# Side-chain swaps in a minibinder for a Ruminococcus inorganic pyrophosphatase

The target is an inorganic pyrophosphatase from Ruminococcus, or possibly one domain of it.

Target sequence: MTVRVTVDRPIGHIHHGHAYKVNYGYVQGVIGGDGHEQDAYILDSSIDFPVDSYVGEVIAVAVRDDDVENKWIVSNEKWTADEIYDKIGFIEKYFKTQIYLIENYPAHLL

The starting 70-residue minibinder: GELERHIAELNRYPKNSKEAIMRILRGLERQAAGSAELSRIVRELIALGRRDEYKVDDIKLAIKQLEAQQ

Predicted starting complex, target first:
Amino acid sequence: MTVRVTVDRPIGHIHHGHAYKVNYGYVQGVIGGDGHEQDAYILDSSIDFPVDSYVGEVIAVAVRDDDVENKWIVSNEKWTADEIYDKIGFIEKYFKTQIYLIENYPAHLL
Amino acid sequence: GELERHIAELNRYPKNSKEAIMRILRGLERQAAGSAELSRIVRELIALGRRDEYKVDDIKLAIKQLEAQQ
């Protein structure tokens, strides 16, 4: 599933005490579990700099055990669950988060 | 404790009232008093809350940071 992520927390931006190590934003046209647009991390090995937007595939879902909303991982590359966690752990370490590759995630739960 | 109750409240009501959000944020301000950094973060969130510009996810993250420092 190809989506456009609009970045509102770019790499290097400090958002309420957290310096973002990847570009992060929301998916246009998709409403998440909290009624707001769907949040997404952008993972791309060629992008280590801030961007305004990104077009890629949903490759994984980060599921927190105590939350009504999930976070999507968007990329044009293949990443393992462990590699994904290494990149988003700067935020996700505060939660009990499991990473599901999209091929292992029920499509109806998106 | 109190921080656990705040998380549970935020998760029960994805669309929380402004009154509920501000009550939670004022509680966090008390919890953050021992840390200059966390106090600053919570004050930023209070300012956003007053303007109806908060995101619940940001409040949850602040709570988790407070828990990690206790």
């Amino acid at each position: 599933m190809t989506v456009r992520v609009t970045v509102d927390r770019p790499i290097g931006h400090i958002h309420h005490g957290h310096a973002y190590k990847v570009n992060y934003g929301y998916v246009q046209g998709v409403i998440g579990g909290d009624g707001h647009e769907q949040d997404a991390y952008i993972l791309d090995s060629s992008i280590d700099f801030p961007v305004d937007s990104y077009v890629g595939e949903v490759i994984a879902v980060a599921v927190r055990d105590d939350d009504v909303e999930n976070k999507w991982i968007v990329s044009n590359e293949k990443w393992t669950a462990d590699e994904i966690y290494d990149k988003i752990g700067f935020i996700e370490k505060y939660f009990k988060t499991q990473i599901y590759l999209i091929e292992n995630y029920p499509a109806h739960l998106l | 404790g109190e921080l656990e109750r705040h998380i549970a409240e935020l998760n029960r009501y994805p669309k929380n009232s402004k009154e509920a959000i501000m009550r939670i944020l004022r509680g966090l301000e008390r919890q953050a008093a021992g840390s200059a950094e966390l106090s600053r973060i919570v004050r930023e969130l209070i300012a956003l809350g007053r303007r109806d510009e908060y995101k619940v996810d940001d409040i949850k993250l602040a709570i988790k940071q407070l828990e990690a420092q206790q």

The site on the target includes a histidine cluster (His15, His16, His18), an acidic loop (Asp66, Asp67, Glu69), an aromatic pair (Tyr94, Phe95) and the oppositely charged neighbours Asp8 and Arg9. Nothing here has been assayed; all structures and effects on binding are model predictions.

Each variant is built on and compared with the template, the best design so far. Residues belong to the binder unless identified as the target's.

## D58N, Q65N and A68S

As a result of D58N, Q65N and A68S, predicted affinity drops sharply. In the template's helix 4, Asp58 forms a salt bridge with target Arg9, Gln65 hydrogen-bonds to target His18, and Ala68 has no steady partner. Removing the charge and shortening the amide may break those links, but the variant cannot be placed reliably.

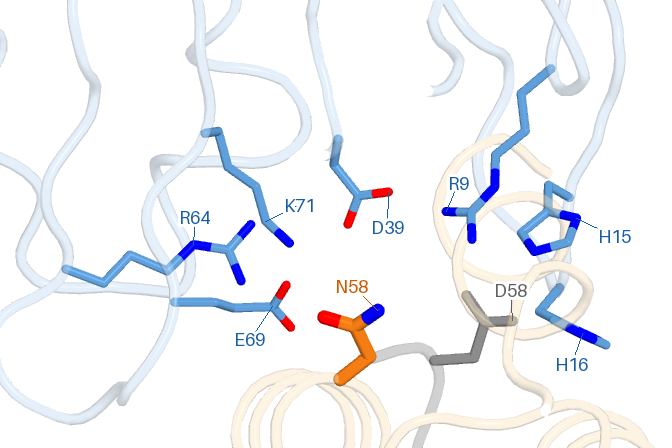
D58N overlaid on the template's pose, with the old side chain gray, the new one orange and target residues, including Arg9 and His15, blue. The close-ups each come from a single predicted structure, whose polar contacts are dashed; the description keeps to bonds found in a majority of the models.

## E37Y and L48K

With E37Y and L48K, both in helix 3, modelled binding deteriorates. Glu37 only grazes target Gly17, whereas Tyr37 hydrogen-bonds to the target backbone at His16 and Gly17. Position 48 stays marginal. Elsewhere, Leu61 and Gln65 gain contacts with target His16 while Glu44 loses its hydrogen bond there, a reshuffle that may cost more than it adds.

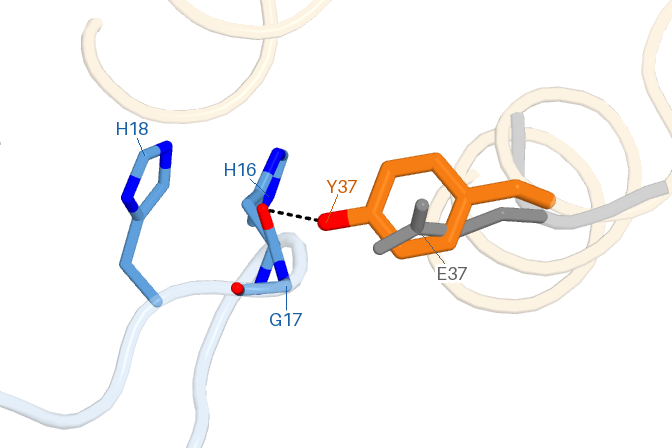
E37Y with target His16, Gly17 and His18.

## L48Y

In silico, the L48Y variant's affinity declines relative to the template. Leu48 merely brushes target His16, and the variant's placement is uncertain. A bulky ring may fit poorly at this edge.

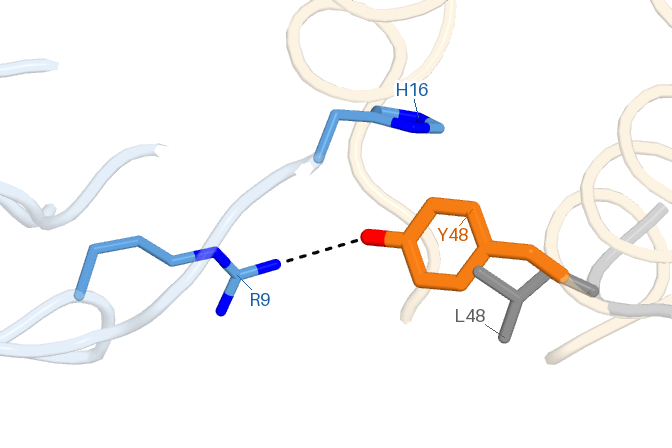
L48Y with target Arg9 and His16.

## N11Q and K15R

N11Q and K15R together raise predicted affinity, and both enter the template. In helix 1, Asn11 hydrogen-bonds to the backbone of target Asp66; Gln11 instead rests against target Asp67 and makes a main-chain hydrogen bond with target Val68. Arg15 skims target Asp34 and Gly35 from a loop where lysine has no steady contact, and Lys60 gains a salt bridge to target Glu69. Glutamine's reach may suit the acidic loop, though neither swap is tested alone.

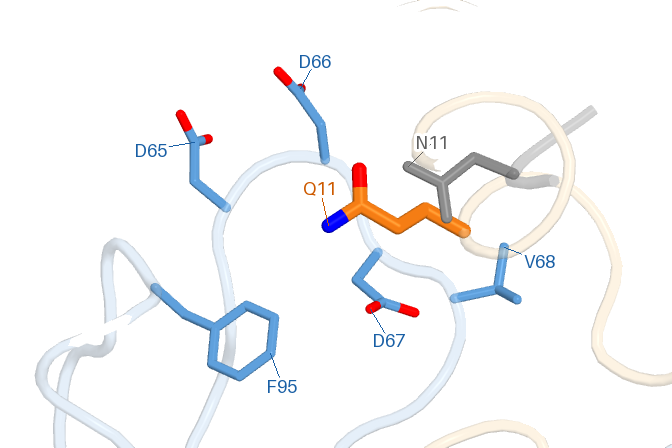
N11Q with target Asp66, Asp67 and Val68.

## I7Y

With I7Y, modelled binding improves, and the swap is kept. Ile7, in helix 1, makes no lasting contact. Tyr7 lies against target Asp66 and Phe95 and hydrogen-bonds to the aspartate, while Gln11 now bonds to the target backbone at both Asp66 and Val68. A ring with a polar tip plausibly suits this boundary between aromatic and acidic surfaces, even though Glu44 loses its bond to target His16.

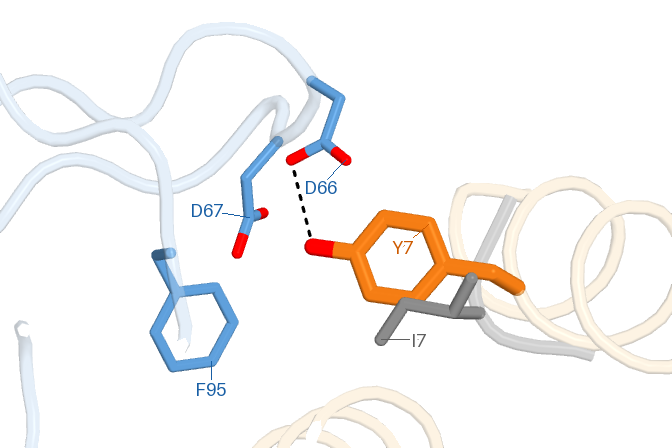
I7Y with target Asp66, Asp67 and Phe95.

## D58N and L61E

In silico, the D58N and L61E variant falls far below the template, with no dependable binding geometry. Asp58 normally pairs with target Arg9, and Leu61 sits against target Tyr94 and Phe95. Losing a salt bridge or pushing a carboxylate against aromatic rings could each be responsible.

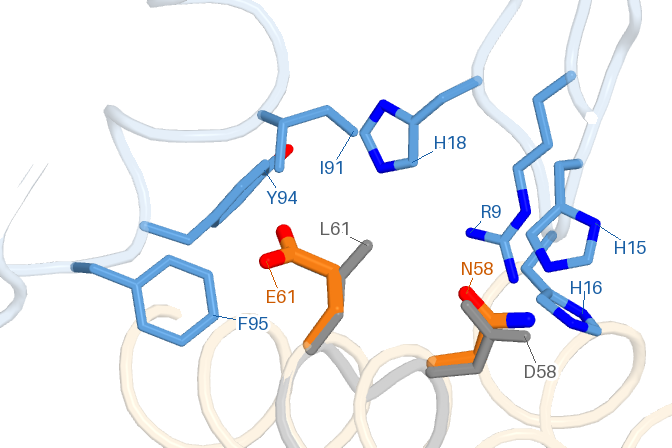
D58N and L61E overlaid on the template's pose, with target Arg9, Tyr94 and Phe95.

## I41N, K64Y and Q65F

As a result of I41N, K64Y and Q65F, expected affinity decreases steeply. In the template, Ile41 touches target His16, Lys64 pairs with target Asp66, and Gln65 hydrogen-bonds to target His18. The swaps remove a nonpolar surface, a charge and a hydrogen-bonding group at once. The resulting complex is uncertain, and the blame cannot be divided.

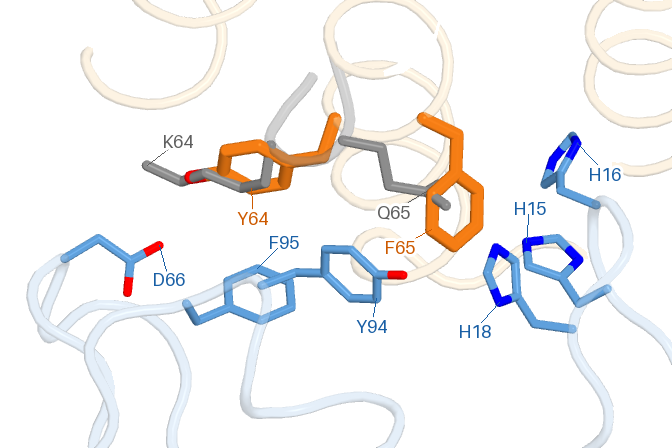
Q65F and K64Y with target His18, Asp66, Tyr94 and Phe95.

## R15T and D57N

With R15T and D57N, predicted binding deteriorates greatly. Thr15 loses the contact that Arg15 now makes with target His36. Asp57, in helix 4, sits near several target carboxylates but forms salt bridges with target Arg64 and Lys71; Asn57 instead hydrogen-bonds to target Tyr24 and Lys71. Tyr7 also loses its bond to target Asp66. Any relief from repulsion apparently fails to cover these losses.

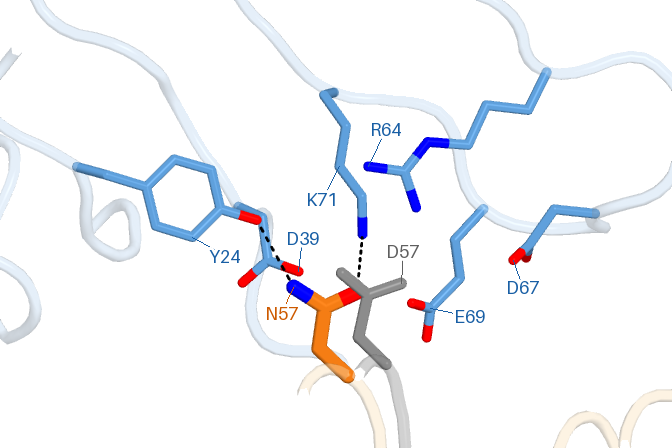
D57N with target Tyr24, Arg64 and Lys71.

## I41Q and R51E

In silico, the I41Q and R51E variant is on par with the template, which stays unchanged. In helix 3, Gln41 leans on target His16 as isoleucine does, and neither residue at position 51 steadily meets the target. The histidine contact seems not to require a purely nonpolar partner.

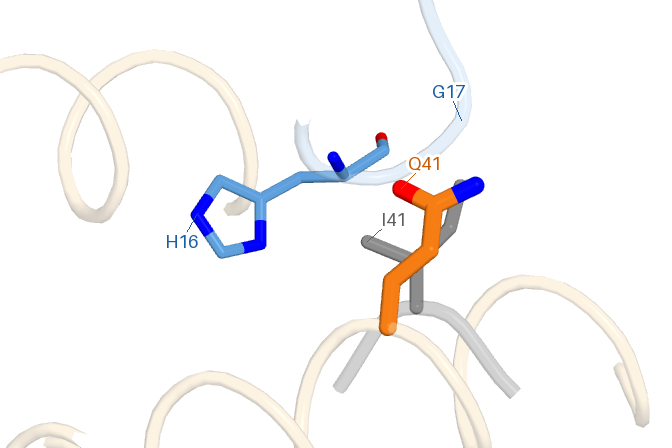
I41Q with target His16 and Gly17.

## Y7K, Y13H and K55H

Y7K, Y13H and K55H lower predicted affinity by a wide margin. They replace the ring against target Phe95, a loop tyrosine touching target Gly35, and a loop lysine paired with target Asp8. Losing Tyr7 is a reasonable suspect given its earlier benefit, but there is no trustworthy structure to inspect.

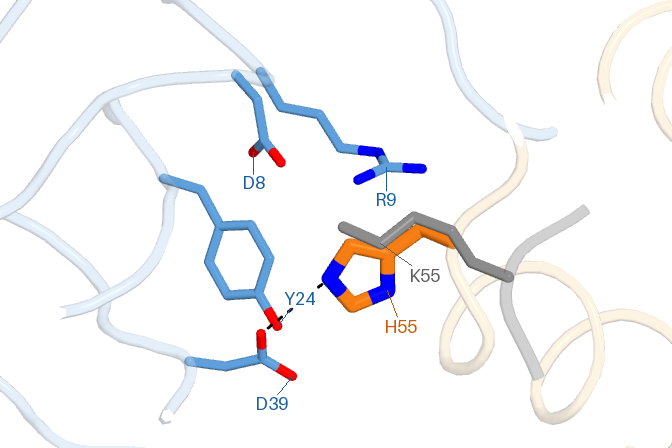
K55H with target Asp8 and Arg9.

## K64W

With K64W alone, modelled binding deteriorates severely, and the binder has no well-defined placement. Lys64 does two jobs, lying along target Tyr94 and Phe95 while forming a salt bridge with target Asp66. Tryptophan lacks the charge and may be too broad for the space.

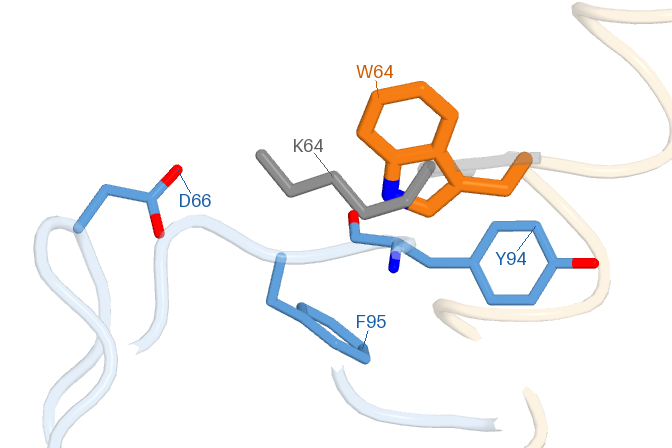
K64W with target Asp66, Tyr94 and Phe95.

## K55E

In silico, the K55E variant's affinity roughly matches the template's, and it is not adopted. A salt bridge with target Asp8 becomes a like-charge approach, and Gln11 loses its bond to the backbone of target Asp66. The contacts do not explain why this costs so little.

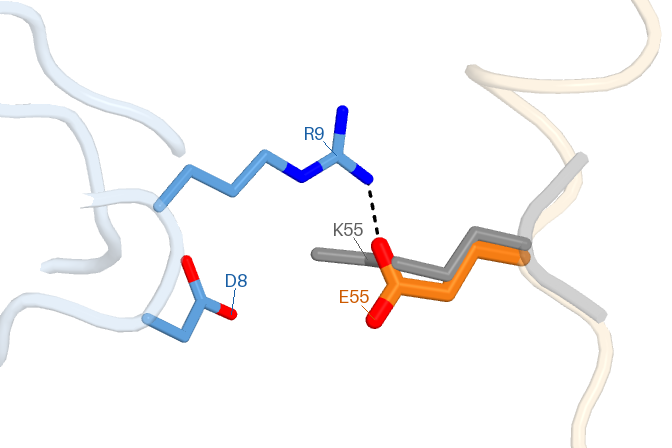
K55E with target Asp8 and Arg9.

## Y7F, Q11E and K64L

As a result of Y7F, Q11E and K64L, computed affinity falls sharply. All three template residues make polar contacts with target Asp66. Although the variant cannot be positioned with confidence, removing a hydroxyl and a positive charge while adding a negative one probably suits the acidic loop poorly.

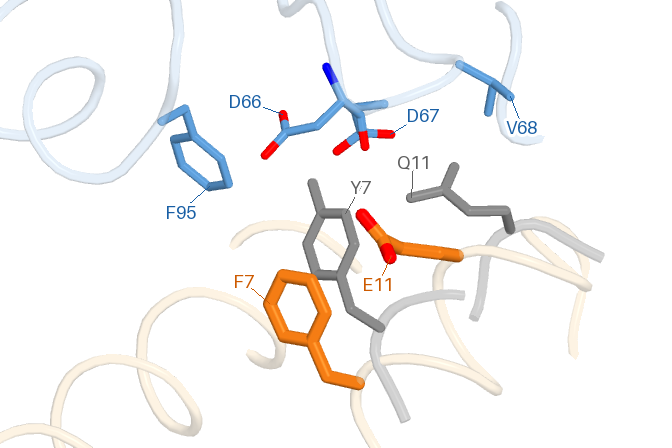
Q11E and Y7F with target Asp66, Asp67, Val68 and Phe95.

## Y7L, Q11N and K64R

With Y7L, Q11N and K64R, predicted binding is much weaker. Leu7 loses tyrosine's contacts, and Asn11 keeps the bond to the target backbone at Asp66 but not at Val68. Arg64 still covers the target's aromatic pair, yet bonds to the backbone of target Tyr94 instead of pairing with target Asp66. Even conservative swaps can redirect contacts, though their individual costs are unknown here.

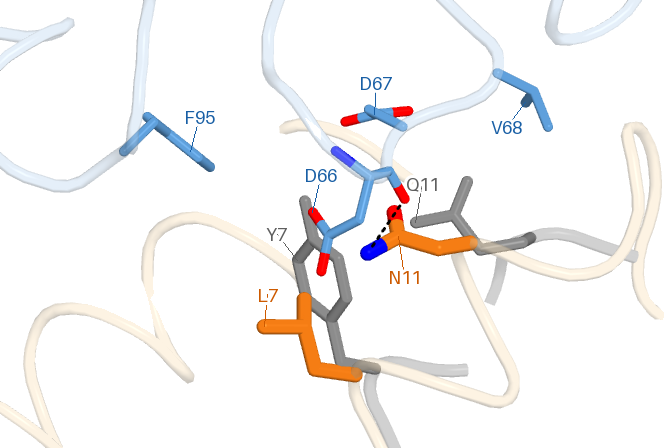
Q11N and Y7L with target Asp66, Val68 and Phe95.

## K55E, D57Q and Q65M

In silico, the K55E, D57Q and Q65M variant improves on the template and replaces it. Glu55 gives up the salt bridge with target Asp8 for one with target Arg9. Gln57 sheds aspartate's repulsions and salt bridges alike, settling against target Arg9 and Tyr24 and hydrogen-bonding to the latter. Met65 trades a hydrogen bond to target His18 for packing, while still touching target Tyr94.

Since K55E alone is neutral, the gain probably involves the other swaps or the combination. Glutamine's extra length may allow packing that Asn57 lacks.

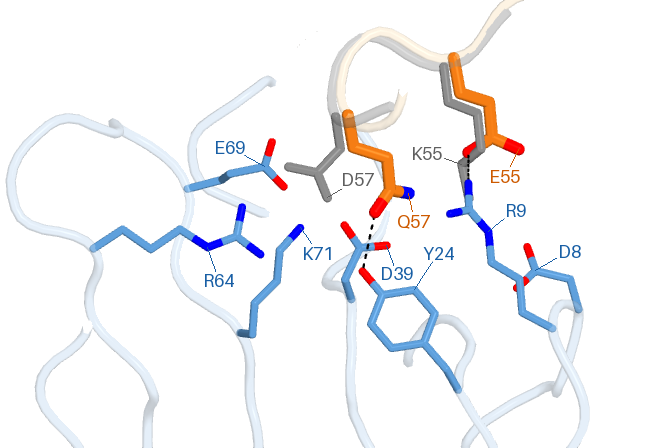
D57Q and K55E with target Asp8, Arg9 and Tyr24.

## Q11N, E55D and Q57D

As a result of Q11N, E55D and Q57D, predicted affinity decreases greatly. Asp55 retains the salt bridge with target Arg9, but Asn11 loses the bond to the backbone of target Val68. Asp57 leaves target Tyr24 and pairs with target Lys71, close to the target's Asp34, Asp39 and Glu69. The contacts point toward positions 11 and 57 without isolating either.

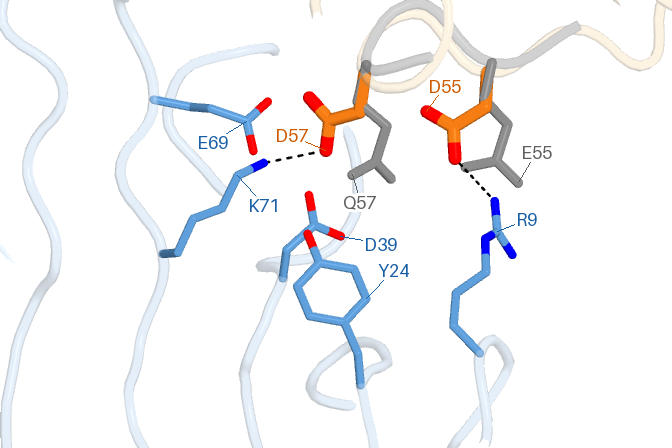
Q57D and E55D with target Arg9, Tyr24, Asp39 and Lys71.

## What this target wants from a binder

The best design carries I7Y, N11Q, K15R, K55E, D57Q and Q65M. It is predicted to bind far better than the start, with a confidently modelled interface.

Final sequence: GELERHYAELQRYPRNSKEAIMRILRGLERQAAGSAELSRIVRELIALGRRDEYEVQDIKLAIKMLEAQQ

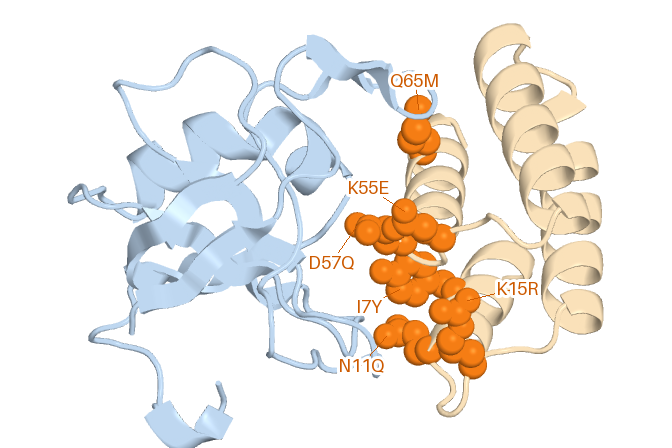
The final complex, with the target pale blue, the binder pale orange and side chains that differ from the start as orange spheres.

Along the target's acidic loop, the predictions favor hydrogen-bond donors and positive charge: Tyr7, Gln11, Lys60 and Lys64. Single swaps give the clearest support to Tyr7 and Lys64, which both link that loop to the target's aromatic pair. Nonpolar Leu61 covers the pair, and Met65 lies against target His18 and Tyr94.

Around target Arg9, the favored arrangement is an acidic Asp58 beside a long, neutral Gln57, although this evidence comes from combined swaps. Ile41, Glu44 and Leu45 engage target His16. Position 41 also accepts glutamine, and positions 51 and 55 tolerate either charge.

The predictions disfavor tyrosine at position 48 and tryptophan at 64. With less certainty about each swap's share, they also argue against other replacements for Lys64, giving up Tyr7, shortening Gln11, neutralizing Asp58, or placing an acid at 11 or 61.